User: The target is the sulfur reduction protein DsrE from Heliomicrobium.

Target sequence: MRDFPAFLVTLSFDKSDENRVTVAFTFAVEALKKGHTAGLVLLIEGVRVAEQGHVDTIDIGAPFRPVKELLDEFLALGGKLYICAACLHHNHVENLMPEAIVITGPDIVDFYMNAKSVAQFN

Starting binder sequence: SDQKNQFDFDFDDDGKLYVRFTNFNGEKYIVLASFDLSDDDDAEELLELIEALLDAIDTGDIDPKFFKWFQRKRRSS

Predicted structure:
Amino acid sequence: MRDFPAFLVTLSFDKSDENRVTVAFTFAVEALKKGHTAGLVLLIEGVRVAEQGHVDTIDIGAPFRPVKELLDEFLALGGKLYICAACLHHNHVENLMPEAIVITGPDIVDFYMNAKSVAQFN
Amino acid sequence: SDQKNQFDFDFDDDGKLYVRFTNFNGEKYIVLASFDLSDDDDAEELLELIEALLDAIDTGDIDPKFFKWFQRKRRSS
Repeated sequence: MRDFPAFLVTLSFDKSDENRVTVAFTFAVEALKKGHTAGLVLLIEGVRVAEQGHVDTIDIGAPFRPVKELLDEFLALGGKLYICAACLHHNHVENLMPEAIVITGPDIVDFYMNAKSVAQFN
Repeated sequence: SDQKNQFDFDFDDDGKLYVRFTNFNGEKYIVLASFDLSDDDDAEELLELIEALLDAIDTGDIDPKFFKWFQRKRRSS
């Protein structure tokens, strides 16, 4: 049995673009607070977001919350963090956070096809 | 429903954020708004838009102040 989040966020950037990371997590957390199921798919350089400690310094200032807070809340509310397997290998990611769910290209297609809402941060 | 909501968050070279929404409740609208996230008023307005977009998924309505489909705020270079 496969769970398909109703709200899917894709993110292709890491902390080198703090604004994209911040807004992506903000939207995903707000979706969870509204009672949607949500998944966040990390692609390309975005897979580095799932390294332990990577987001700890991302804080673009009020009214936005620090990304570490948003990530913790996202997970606590049942958000699913998905990592592209091919991108993970290509970017030599080590020390992956244990909550990260590694998926393949076909899995990503299935998630897109089953989501009610898709938000792209590319 | 049978319709999929698509939200696109595009940052230009100057770091300005453009938000697009399409396929809203079976209607083909493009809601285009732009934000300078270093501007506190724009940042607050973006947070309001995010809440409105999420509400629209359920209600099918969005505050008309966010409809900008007759005037494009984004300029092509």

Reply: All structures and outcomes here are computed predictions, untested by experiment.

User: What do F11->M and E51->R do to the binder?

Reply: Predicted binding is about the same, so the starting design remains the parent, the best so far. On the binder's first strand, M11 keeps the packing against target R20 but loses target N19. On its first helix, R51 trades a salt bridge with target K34 for one with target E30.

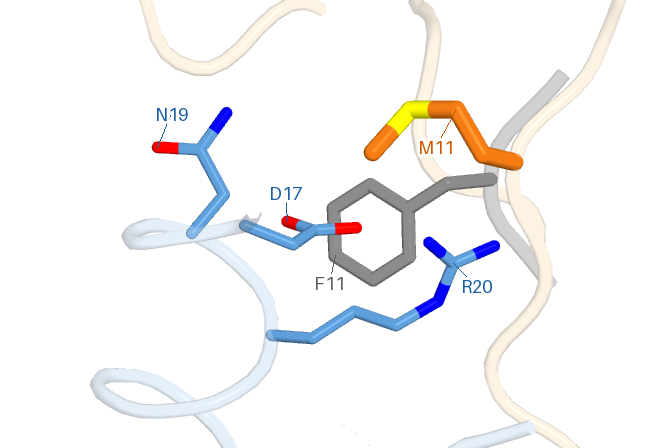
F11->M beside target D17, N19 and R20, with the old side chain gray, the new one orange and target residues blue. Only one of the repeated predictions is pictured each time, with dashes for its possible hydrogen bonds; the text counts only contacts that most of the models share.

User: What about D2->P with V31->E?

Reply: This variant scores above the parent and replaces it. Neither position, in a loop and the third strand respectively, touches the target steadily before or after. Binder D58 gains a hydrogen bond to target H36 while some packing elsewhere disappears, leaving no clear explanation.

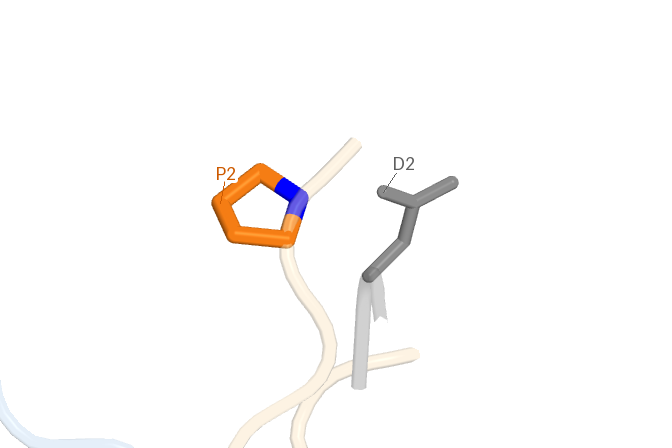
D2->P, with no target residue near enough to draw.

User: And E44->L with L54->F?

Reply: The predicted effect is neutral, and neither is kept. Both helix positions retain their partners: L44 lies against target P63, and F54 against target F7, F27, E30, A31 and K34.

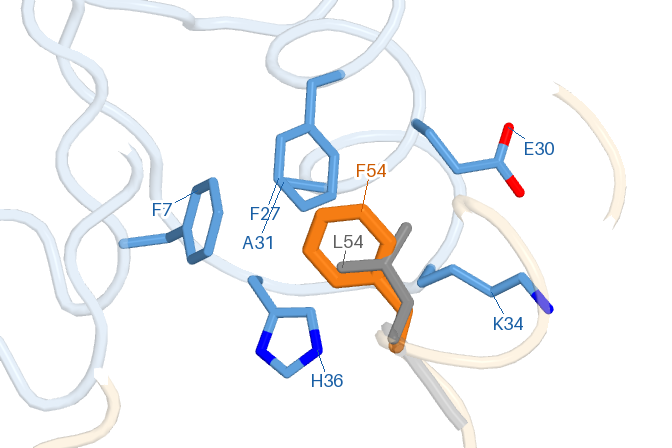
L54->F among target F7, F27, E30, A31 and K34.

User: What does K4->R do?

Reply: Predicted affinity is essentially unchanged, so K4 stays. This loop lysine hydrogen-bonds to the backbone of target Y112 and A115. Arginine loses the A115 bond but rests against target K116 and V118, perhaps an even trade.

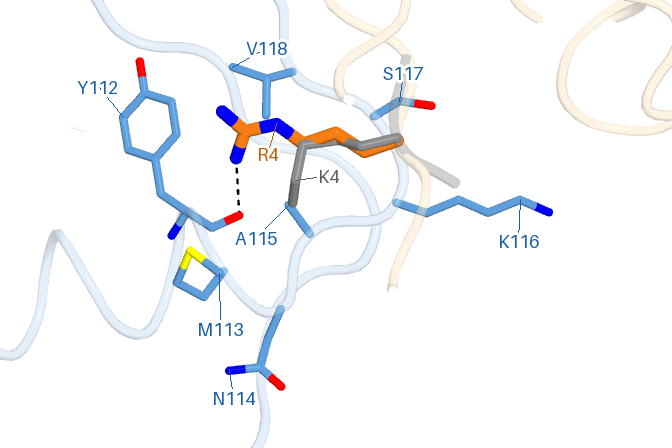
K4->R near target Y112, A115, K116 and V118.

User: And L54->A?

Reply: Predicted binding is stronger, making this the new parent. Alanine gives up leucine's packing on target F7, F27 and A31, keeps E30 and K34, and adds a backbone hydrogen bond to target H36. The helix may settle differently, though simple crowding is a doubtful explanation, since phenylalanine was tolerated alongside E44->L.

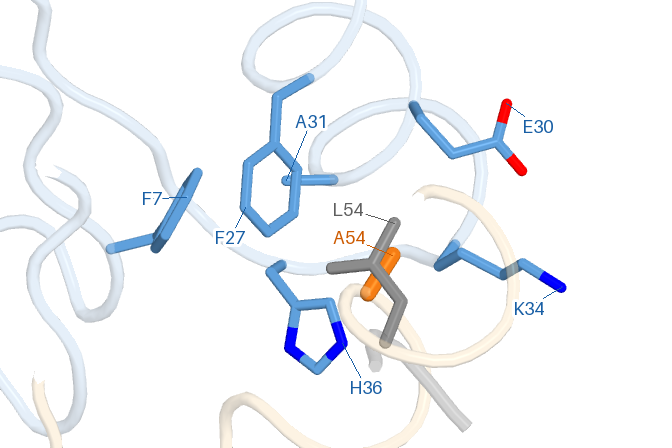
L54->A among target F7, F27, E30, K34 and H36.

User: What happens with F7->R in the binder?

Reply: The predicted effect is negative, so F7 stays. Arginine preserves the packing on target F27 and A119 and the strand pairing with target V118 and Q120, though binder I57 loses its backbone bond to target S117. A charge is probably costly against this nonpolar patch.

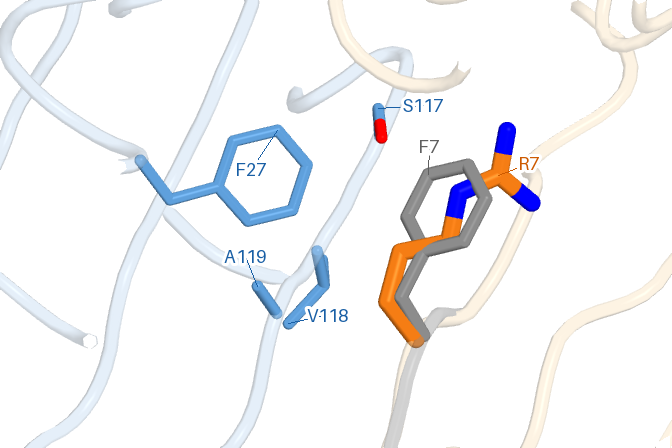
Binder F7->R beside target F27, V118 and A119.

User: How does E51->D fare?

Reply: It scores level with the parent and is not adopted. The shorter aspartate no longer packs on target E30 and K34, but still forms the K34 salt bridge and sits near E30's like charge. That packing seems dispensable.

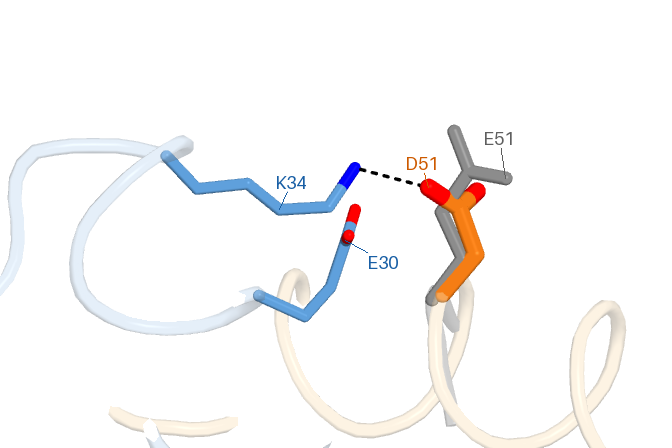
E51->D near target E30 and K34.

User: What about F9->I with F11->A?

Reply: Predicted affinity decreases, and both are dropped. I9 still pairs with the target's strand and touches its F121, but loses target V23 and F27. A11 loses target N19 and only grazes R20. Lost ring packing plausibly matters, though the substitutions cannot be judged separately.

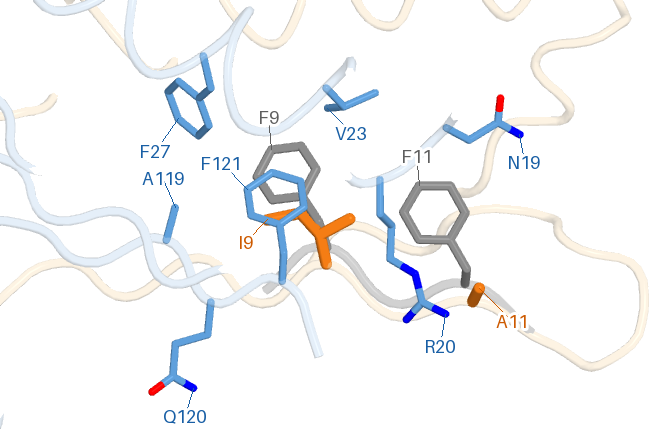
F9->I and F11->A near target N19, R20, V23, F27 and F121.

User: And N5->L?

Reply: Predicted binding is weaker, so N5 stays. Leucine still touches target S117 and pairs with V118, but the backbone bond to target K116 goes, as do binder K4's contacts with target M113. Asparagine may help position the start of this strand.

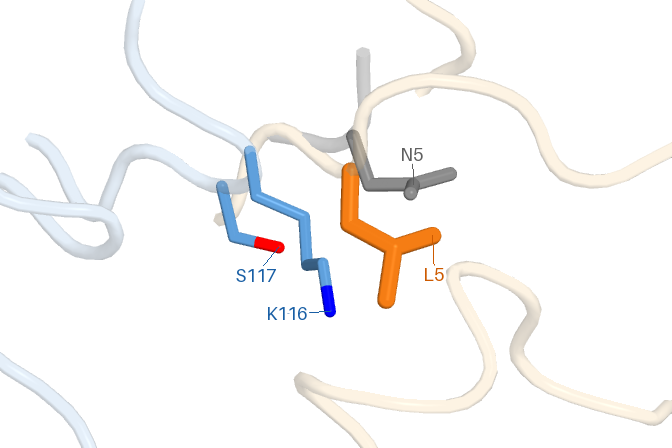
N5->L beside target K116 and S117.

User: What do binder F7->G and I57->T do together?

Reply: The variant scores far below the parent, which stands. Glycine keeps the strand pairing but has no side chain to cover target F27 and A119. On the helix, T57 still touches target F7 and H36 and reaches K116, but loses A31 and the backbone bond to S117. Both remove nonpolar surface, so either could contribute.

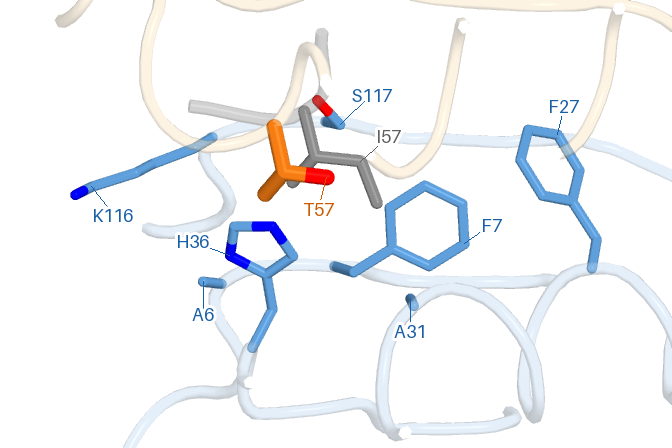
I57->T near target F7, A31, H36, K116 and S117.

User: And I50->F?

Reply: Predicted affinity decreases sharply, so I50 stays. Isoleucine sits on target F27 and E30. The ring keeps F27 but shifts to target V23 and T26, while binder F9 loses V23. The bulkier side chain may displace its neighbor.

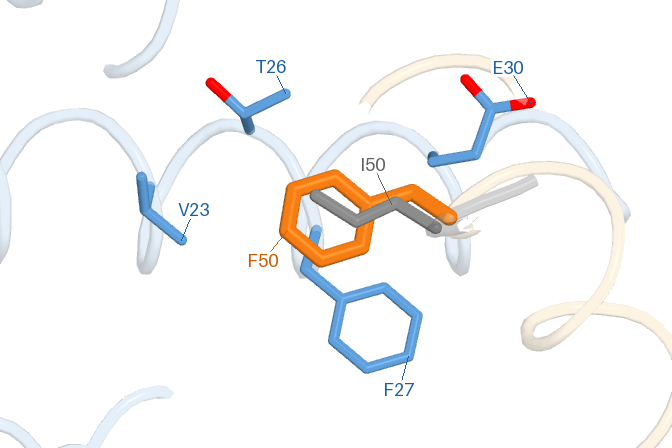
I50->F against target V23, T26, F27 and E30.

User: What about binder F7->Y with L53->M?

Reply: The predicted effect is positive, and both enter the parent. Y7 keeps the strand pairing and the packing on target F27 and A119, while helix residue M53 touches target F27 as leucine did. Binder D8 gains a hydrogen bond to target N122, and binder D58 packs on target K116. The fit may be subtly better, but neither substitution can take sole credit.

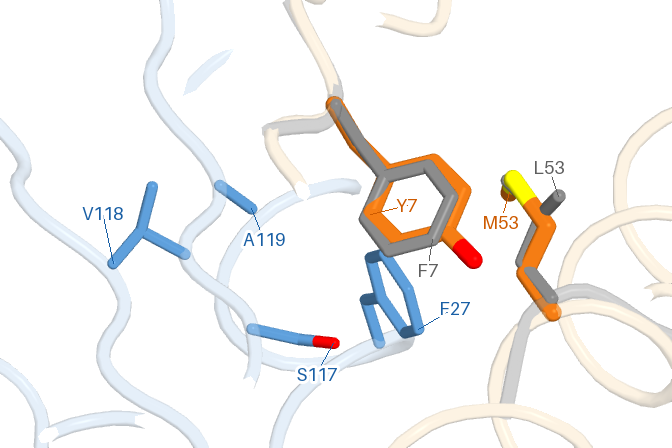
Binder F7->Y and L53->M near target F27 and A119.

User: How do K4->R and E51->S fare?

Reply: Predicted binding is weaker, so neither is kept. R4 trades target M113 and A115 for K116 and V118, and S51 reduces the salt bridge with target K34 to a hydrogen bond. K4->R alone was neutral in an earlier parent, which casts suspicion on the serine without proving it responsible.

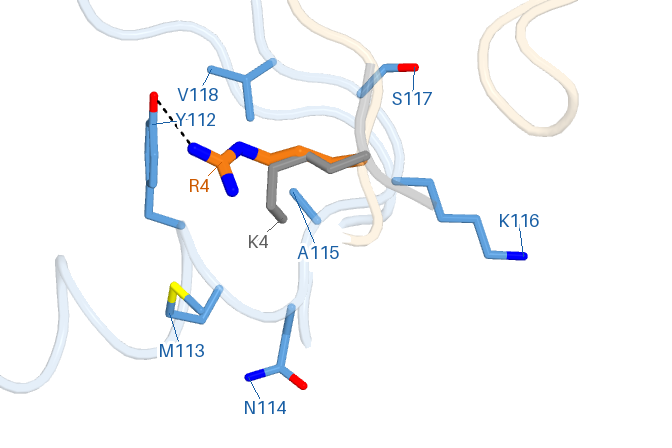
K4->R near target Y112, M113, A115, K116 and V118.

User: And Q6->V with F11->M?

Reply: This scores below the parent and is set aside. On the strand, V6 exchanges a hydrogen bond to target Y112 and packing on V118 for packing on Q120. M11 keeps target N19 but loses R20 and the backbone bond to N122. Binder D8 and D10 also release target N122, suggesting a looser strand end.

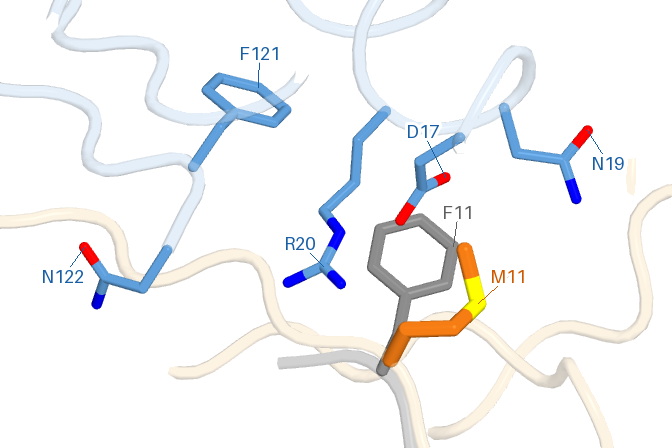
F11->M near target N19, R20 and N122.

User: What about K4->R with Y7->F?

Reply: Predicted affinity barely moves, and the parent stays. R4 packs on target Y112 and V118 without lysine's backbone bonds. Binder F7 keeps tyrosine's contacts and adds target S117, so the hydroxyl appears nonessential.

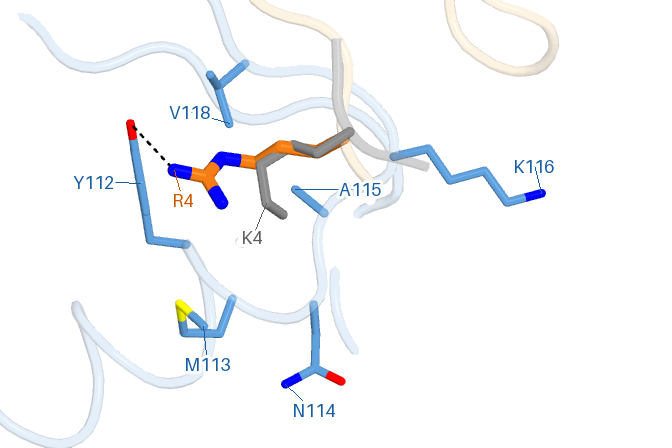
K4->R near target Y112, M113 and V118.

User: And F11->M with D58->E?

Reply: The predicted effect is negative, so both are discarded. M11 holds target R20 but loses N19 and N122. On the helix, E58 still touches target H36 but loses aspartate's hydrogen bond to it and the salt bridge to target K116. Reach may matter here as well as charge, though neither substitution is isolated.

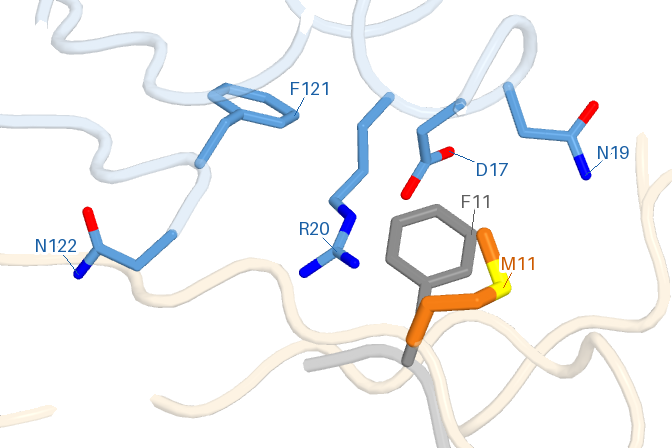
F11->M beside target N19, R20 and N122.

User: What does Y7->L do?

Reply: Predicted binding is much weaker, so Y7 stays. Leucine keeps the backbone pairing but loses target F27 and A119, and binder N5 unpairs from target K116 and V118. Being nonpolar is apparently insufficient: the position seems to need a ring's reach and shape.

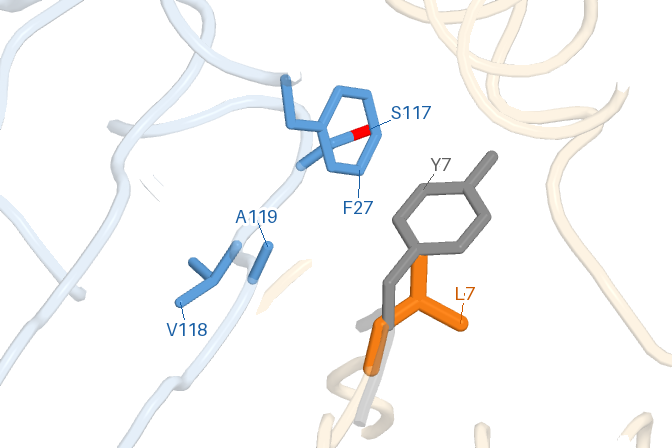
Y7->L near target F27, V118 and A119.

User: And F11->Q with I57->V?

Reply: Predicted affinity decreases, leaving the parent in place. Q11 hydrogen-bonds to target D17 and N19 and still touches R20, but loses the backbone bond to N122. The smaller V57 trades packing on target A31 and S117 for A6. The new contacts apparently fail to compensate.

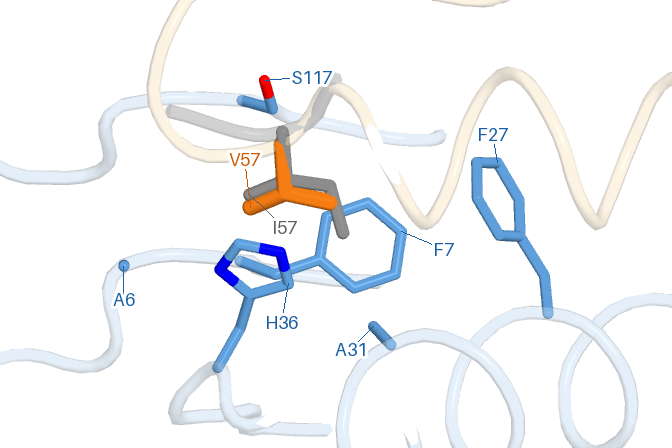
I57->V among target A6, F7, A31, H36 and S117.

User: What about I50->V with D58->Y?

Reply: The variant scores below the parent and is not kept. V50 retains target F27 and E30 and adds T26. Y58 keeps the hydrogen bond to target H36 and reaches A6, but cannot form the salt bridge to K116. Losing that charge is a possible cause, as is the smaller residue at 50.

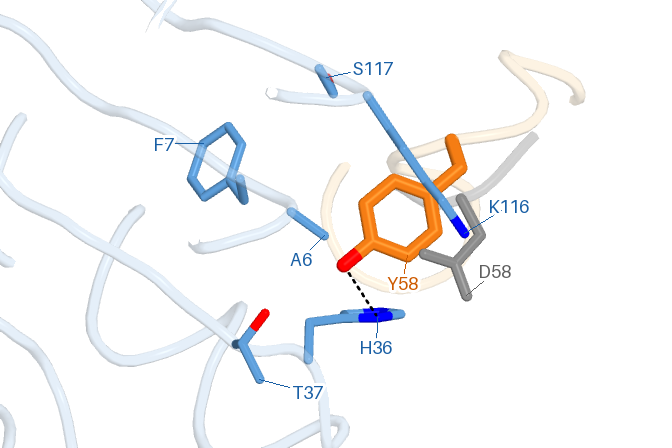
D58->Y near target A6, H36 and K116.

User: Which design is best overall?

Reply: The one carrying D2->P, F7->Y, V31->E, L53->M and L54->A. Its predicted binding is far stronger than the starting design's, and its interface is modelled with confidence.

Final binder sequence: SPQKNQYDFDFDDDGKLYVRFTNFNGEKYIELASFDLSDDDDAEELLELIEAMADAIDTGDIDPKFFKWFQRKRRSS

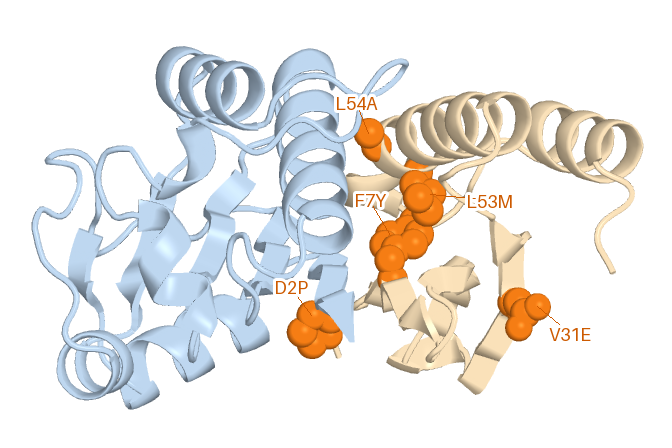
The final complex, with the target pale blue, the binder pale orange and side chains that differ from the start as orange spheres.

User: What does this target want from a binder?

Reply: The predictions favor a strand, binder residues 5 to 11, paired with target K116 through N122, plus a helix that helps cover target F27.

On the strand, they favor asparagine at 5 and phenylalanine or tyrosine at 7, against target F27 and A119. Phenylalanines at 9 and 11 also look useful, although they were only changed alongside other substitutions.

On the helix, they favor isoleucine at 50 and alanine at 54. Paired substitutions more tentatively support methionine at 53, isoleucine at 57, and aspartate at 58 facing target H36 and K116. Position 51 accepts either acid opposite target K34, and even arginine opposite target E30 in one paired variant.

The predictions argue against arginine, leucine or glycine at binder position 7, leucine at 5, and a bulky ring at 50.